Fitting a minibinder to a DUF5133 domain

A hydrophobic patch surrounded by mixed charges asks two things of a binder. It must cover the greasy surface closely, and it must place acids and bases around the rim without setting like against like. That is the problem at this site on a DUF5133 domain-containing protein from Streptacidiphilus. Nothing here was tested in an assay: the structures and all effects on binding are a model's predictions.

The target sequence: MPLINFAELRRLVTELDSLDRASTLGSDVLSARRREDLHYTLGVWVGIRDPHQARARALDLLAADALGRRERSSAETVRPSAP

The starting binder, 94 residues long: SEEEEEELKTKNPKKVLKIVDEFIEEVKDADKKELKKIAKKFLKKLKKEGASPEIYQMAKAFLEFGLEDPEKLPRMAKMLREHIENEIYEYNNQ

Computed backbone of the complex, before any changes:
Amino acid sequence: MPLINFAELRRLVTELDSLDRASTLGSDVLSARRREDLHYTLGVWVGIRDPHQARARALDLLAADALGRRERSSAETVRPSAP
Amino acid sequence: SEEEEEELKTKNPKKVLKIVDEFIEEVKDADKKELKKIAKKFLKKLKKEGASPEIYQMAKAFLEFGLEDPEKLPRMAKMLREHIENEIYEYNNQ
């Protein structure tokens, strides 16, 4: 049984990606602080203190979760075209 | 199982939020030697009031990180509070 809320994990990663793009165009203090808090929270979620590794792990978990759902969904609907 | 999924949710979200708010206030005024005692009390209250296993495990992880970096504890507890609020919102909107 997974203890990770993948919807919340996805939300955190999505917001962090958005803030990182804004940082390259110009940053403000509130965005920088939010980015730091998101990195730390992501690390807490995945159990990794290094923010780069934590983000990489989160992306890997999200990709694995999406693949698992897609395979399960495909197995349920695969039979309509048989013969 | 579906019954196990229902038990994965926070039982008393408003009480859990109150416990997090109390924790935030306690750690703002505490010196370092009191933080471990405050953390133990916080985890005990979360478990007693039915915090989800996800919230409880996240709280434990926050404390492991935050006891080494106590200046960040109030900010991280606010992020935990935000997560609990998102859990409540998702429950209501299913």

The binder meets the target with its helices 4 and 5. Helix 4 lies across target V44 and W45 and the loop that ends in R49, while helix 5 runs past target Y40, T41 and a series of charged residues. In each trial a script makes several substitutions in the parent, the best design so far, beginning with the starting sequence.

Trial 1 makes M58→L + M76→R, which is likely neutral for binding relative to the parent. The leucine keeps methionine's contact with target W45 and adds P2. The arginine stays against target Y40 and forms salt bridges with E36 and D37. Meanwhile, binder E54 loses its hold on target N5 and W45, so gains and losses may cancel. The parent stays.

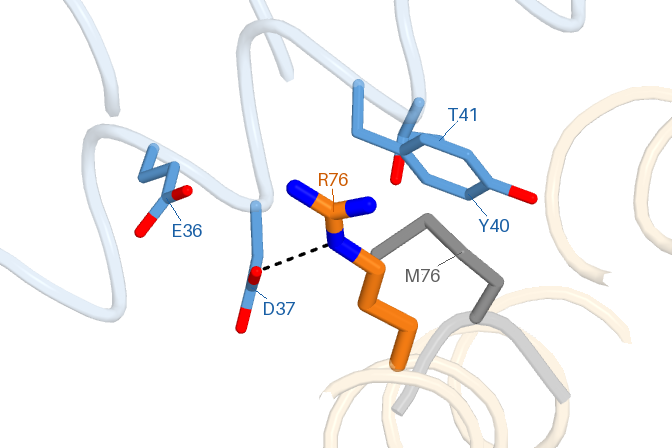
M76→R beside target E36, D37, Y40 and T41, with the old side chain gray, the new one orange and the target's residues blue. Only one of the repeated predictions is pictured each time, with dashes for its possible hydrogen bonds; a bond that most other predictions lack is treated as absent in the text.

Trial 2, E54→Y + M58→E + F65→M + E90→A, is predicted to fall far short of the parent. The model cannot place this variant reliably, so only the old contacts offer clues. Binder F65 covered target G43, V44, G47, I48 and R49, a shallow surface suited to a flat ring. The set also puts a charge where M58 met target W45, and removes E90's salt bridge to target R11. Any of these could be costly.

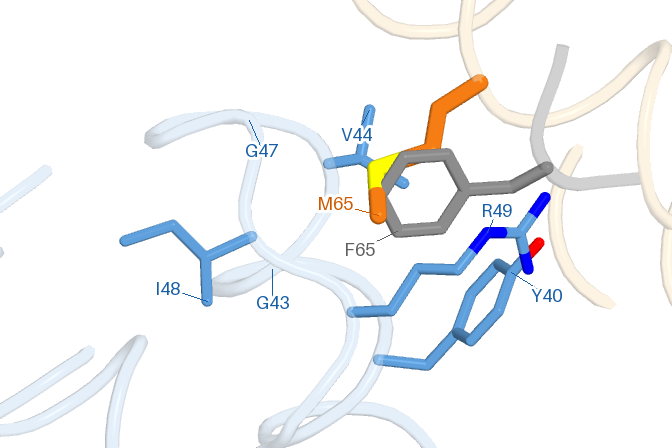
F65→M with target Y40, G43, V44, G47, I48 and R49.

In trial 3, E4→L + A61→E seems unfavorable to binding in the model. Binder position 4 has no lasting contact either way. At 61, an alanine grazing target V44 becomes a glutamate grazing P2 and V44, and binder E54 loses its contacts with target N5 and W45. A carboxylate with only nonpolar partners is a plausible cause.

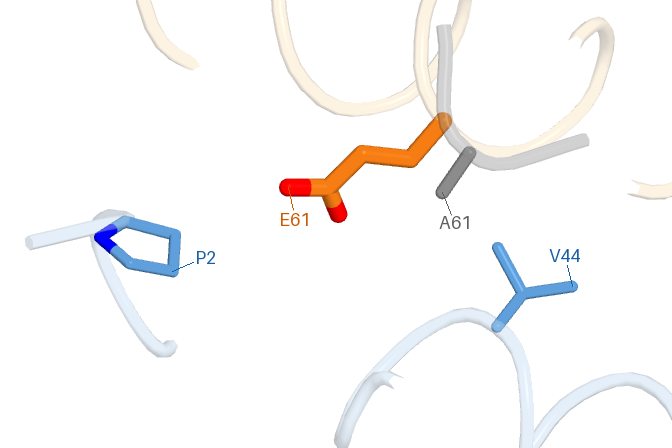
A61→E near target P2 and V44.

Trial 4 brings E64→Q + E68→R + R75→Q + E82→K, and according to the prediction this variant binds far worse than the parent. Its position on the target is uncertain. Binder E68 and E82 had paired with target R49 and R34, and both become positive. Binder R75, which paired with target E36 and D37, becomes neutral. Attraction has probably given way to repulsion along the rim.

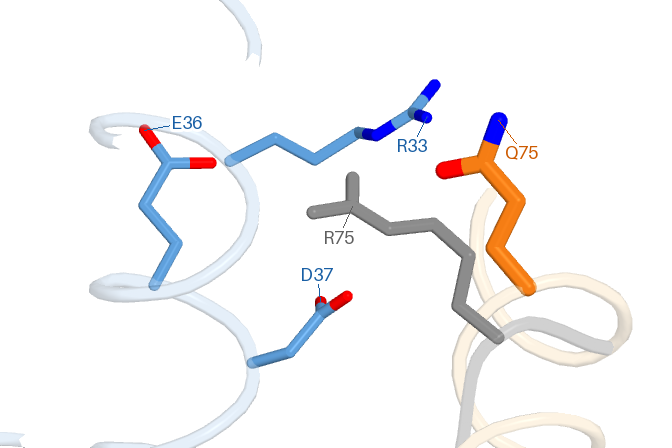
R75→Q with target R33, E36 and D37, the variant laid onto the earlier design's pose.

Trial 5, M58→L + N86→R, is likely to be strongly beneficial for binding. Leucine again sits against target W45. Binder N86 hardly reached target E8 and R11, whereas arginine forms a salt bridge with E8 and lies along R11 despite their shared charge. Binder A61 also gains contact with target P2. Since the leucine brought no net gain with its partner in trial 1, the arginine is an appealing explanation, though neither is tested alone. This becomes the parent.

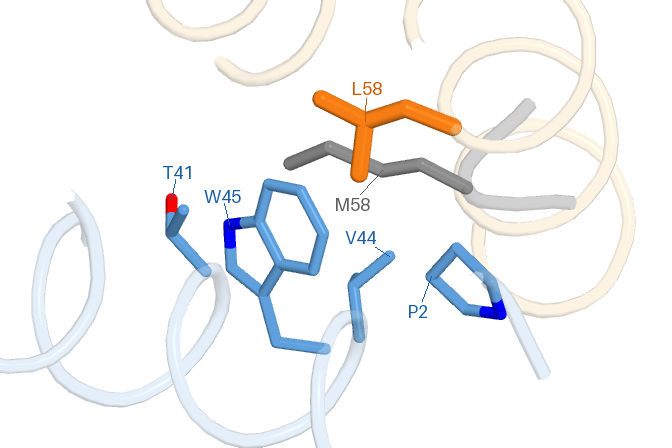
M58→L among target P2, T41, V44 and W45.

Trial 6, E54→M + E87→I, outperforms the new parent in predicted binding. Methionine gives up glutamate's hydrogen bond to target N5 and its contact with W45, but rests against L3 and N5. Isoleucine reaches target W45 from a position that had no steady partner, and binder Q57 gains a hydrogen bond to the backbone of target L3. Replacing two acids with nonpolar side chains probably extends the hydrophobic cover. Both substitutions carry forward.

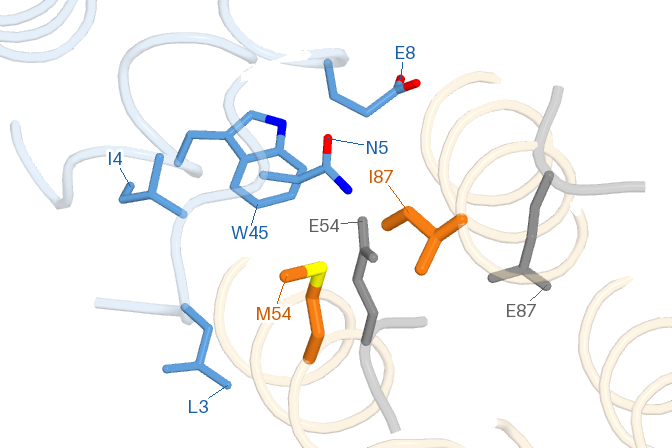
E54→M and E87→I with target L3, I4, N5, E8 and W45.

Trial 7 applies L8→K + E64→A + E68→G + K72→Y, which appears very unfavorable to modelled binding. Glycine drops the salt bridge from binder position 68 to target R49. Tyrosine still touches target E36 and Y40, but cannot reproduce lysine's charge pairing with E36. The side chains at binder 8 and 64 had little contact to lose. The two missing bridges may explain the fall, and glycine may also loosen the helix.

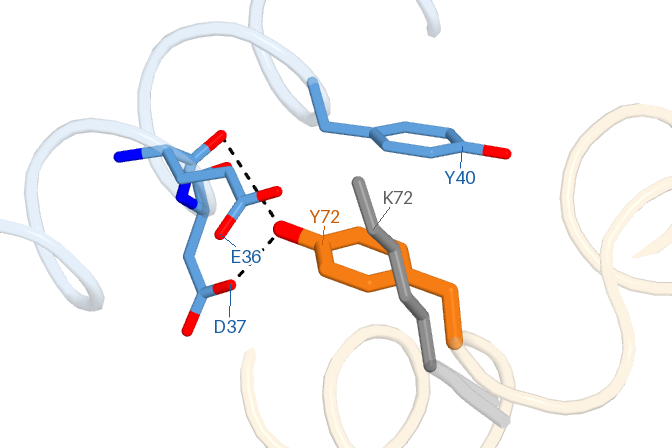
K72→Y beside target E36, D37 and Y40.

Trial 8 is Q57→M + F62→W, predicted to bind much less well than the parent. Methionine keeps contact with target P2 but loses the hydrogen bond to the L3 backbone. Tryptophan spreads from target V44 onto Y40 and T41, while binder D69 loses its hydrogen bond and packing with Y40. The larger ring touches more, but perhaps at its neighbors' expense.

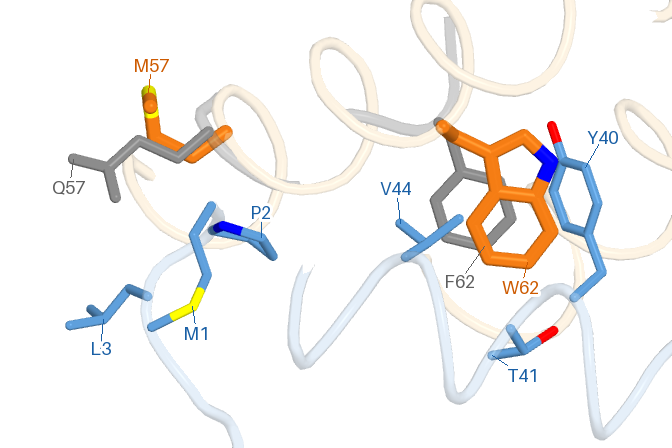
F62→W and Q57→M with target M1, P2, L3, Y40, T41 and V44.

In trial 9, K72→H + M79→Y is likely very detrimental to binding. Histidine keeps neither lysine's salt bridge to target E36 nor its contact with Y40. Tyrosine hydrogen-bonds to target R34 and D37 but leaves T41, where methionine rested. Binder L58 and F62 also lose target P2 and V44, respectively. The new polar contacts seem poor compensation for the lost packing and charge pair.

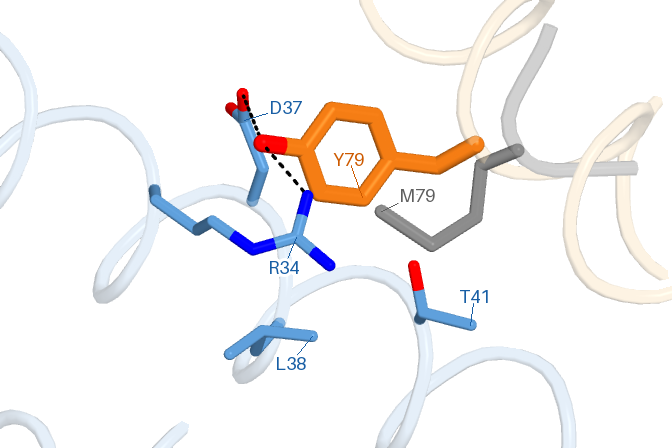
M79→Y among target R34, D37, L38 and T41.

Trial 10, D69→V + R86→T, underperforms the parent by a wide margin in the prediction. No dependable arrangement of the complex emerges. In the parent, binder D69 reaches from a loop to hydrogen-bond with target Y40 and pair with R49, and valine can do neither. Threonine is uncharged and probably too short to replace arginine at target E8 and R11.

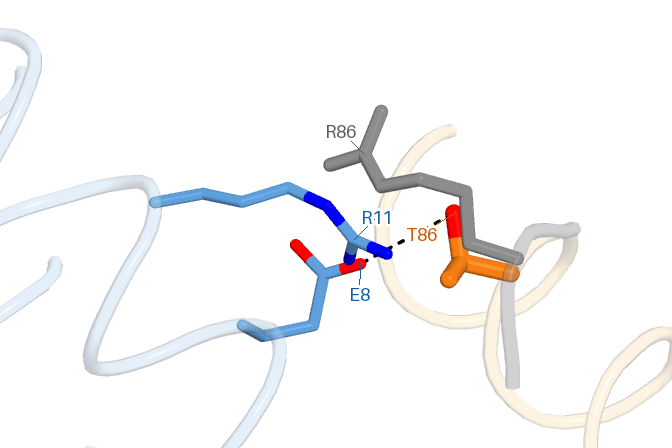
R86→T near target E8 and R11.

With trial 11, M54→A + L58→R seems highly unfavorable to predicted binding. Again the model is unsure where the binder sits. Alanine removes most of the side chain that covered target L3 and N5, and arginine brings a charge to the spot between target P2 and W45. Glutamate at binder 58 also belonged to a losing set, which suggests that this position prefers to stay nonpolar.

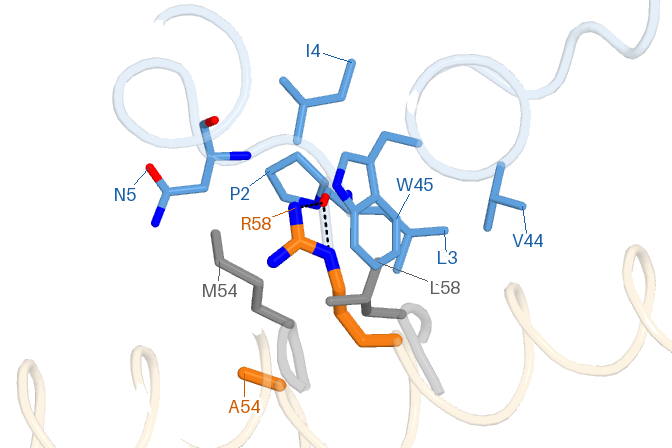
L58→R and M54→A with target P2, L3, I4, N5, V44 and W45.

Trial 12 makes E68→D + H83→F, and the variant is predicted to bind worse than the parent. The shorter acid still pairs with target R49, although binder D69 no longer does. Phenylalanine touches the same target residues as histidine, E8, L12, T41 and W45, without the hydrogen bond to E8. Binder I87 also loses target W45, possibly because the larger ring crowds it.

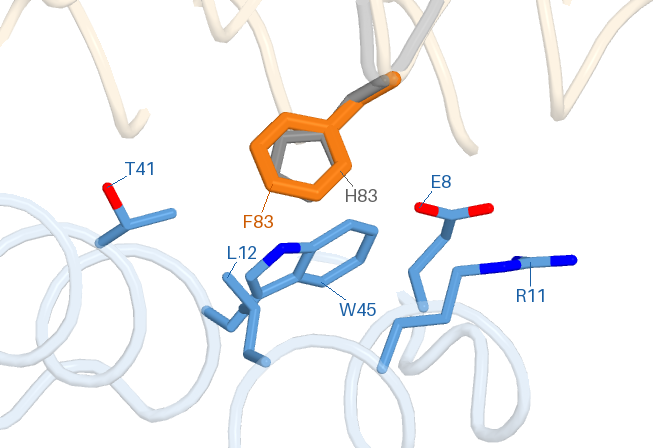
H83→F among target E8, R11, L12, T41 and W45.

Trial 13, F62→H + R86→N, is likely to harm binding greatly. Histidine still meets target V44, but with a more polar ring. Asparagine hydrogen-bonds to target E8, giving up arginine's salt bridge and its contact with R11. This fits the idea that binder 86 benefits from length and positive charge, although the change at 62 may share the blame.

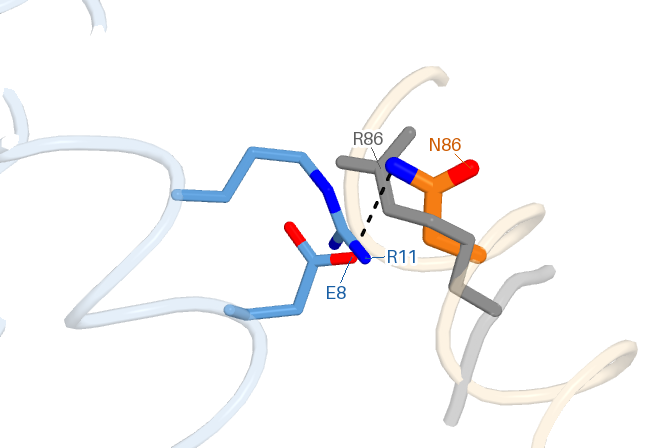
R86→N beside target E8 and R11.

Trial 14 combines L8→A + E68→V + R75→Y + Y91→E, and its predicted binding stands far below the parent's. The model finds no trustworthy placement. Binder L8 and Y91 only brushed the target, but E68 and R75 held salt bridges to target R49 and D37. Losing both pairs is one reasonable explanation, and trimming L8 might also disturb the binder's own fold.

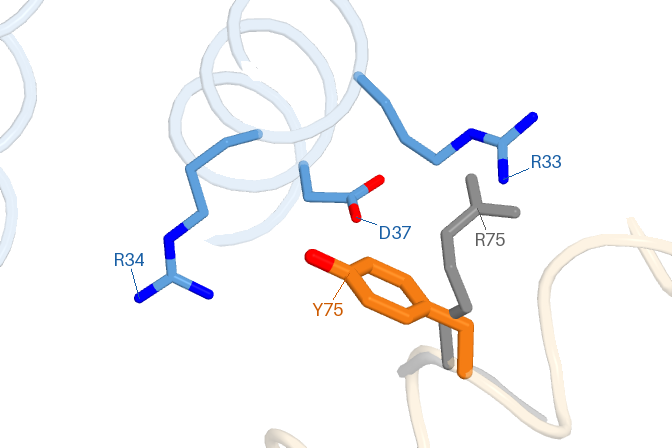
R75→Y with target R33, R34 and D37, the variant laid onto the earlier design's pose.

In trial 15, E7→R + P53→E + Q57→S + H83→M appears favorable to binding in the model. Neither new residue at binder 7 or 53 holds a steady contact. Serine preserves glutamine's contact with target P2 and its hydrogen bond to the L3 backbone. Methionine lies against target E8, T41 and W45, losing L12 and the hydrogen bond to E8. Unlike in trial 12, binder I87 keeps target W45, and it gains E8, so a flexible chain at 83 may fit better than phenylalanine. The contacts do not clearly explain the gain, but all four substitutions enter the parent.

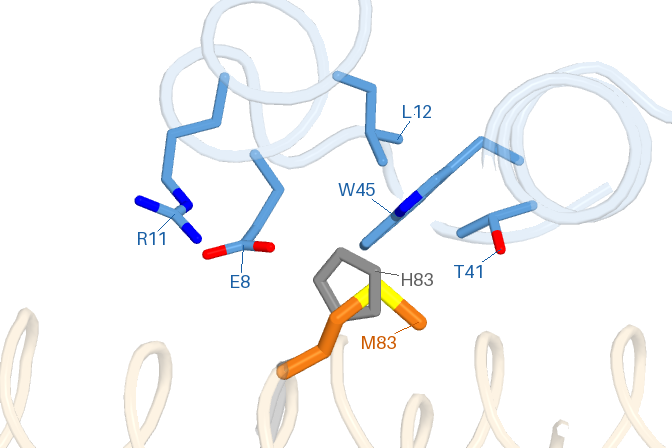
H83→M among target E8, R11, L12, T41 and W45.

Trial 16 is E68→K + E90→G, predicted to bind less well than that parent. Binder E68 now only skims target R49, and lysine makes closer contact but puts two positive charges together. Glycine removes the hydrogen bond from binder 90 to target N5 and may weaken helix 5. Either could account for the loss, and the parent is kept.

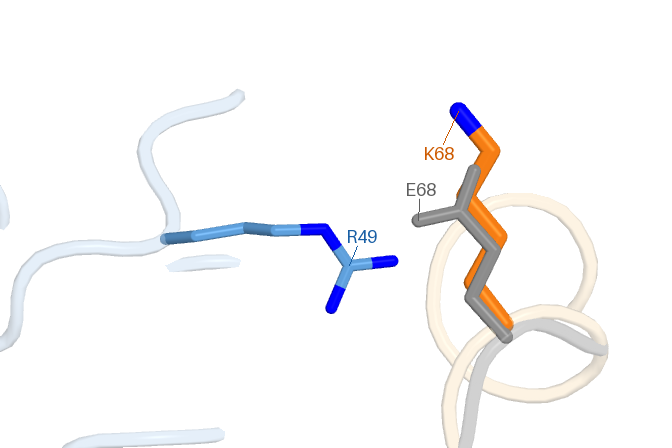
E68→K next to target R49.

The best design overall comes from trial 15 and is predicted to bind far better than the start, with a confidently modelled interface. It carries E7→R, P53→E, E54→M, Q57→S, M58→L, H83→M, N86→R and E87→I.

Its sequence: SEEEEERLKTKNPKKVLKIVDEFIEEVKDADKKELKKIAKKFLKKLKKEGASEMIYSLAKAFLEFGLEDPEKLPRMAKMLREMIERIIYEYNNQ

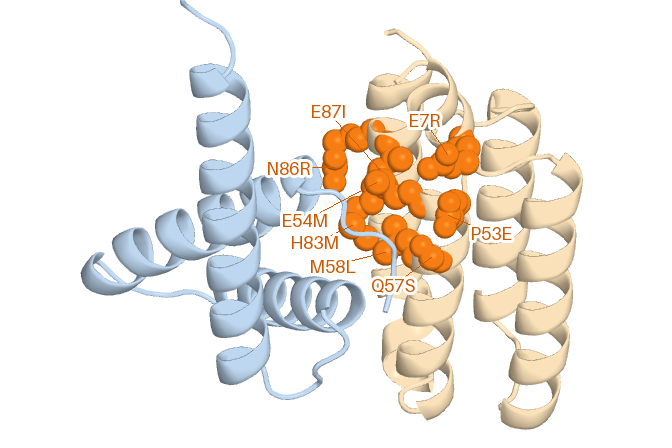
The whole final complex, with the target pale blue, the binder pale orange and side chains that differ from the start as orange spheres.

The predictions favor a nonpolar center for a binder to this target. Binder L58, M83 and I87 gather around target W45, M54 and A61 cover target L3 and P2, and M76 and M79 meet target Y40 and T41. The ring of binder F65 spans the surface from target Y40 to R49. A polar side chain at binder 57, serine or glutamine, supplies a hydrogen bond to the target's L3 backbone.

Around that center, they favor long, positive side chains facing the target's acids: binder K72 for E36, R75 for D37 and R86 for E8. Glutamate remains the choice at binder 68, near target R49, and at 90, beside target N5. They disfavor charges at binder 58 and 61, bulkier rings at 62, 79 and 83, and removing or reversing several rim charges at once. Because every substitution came with others, these preferences are inferences from whole sets.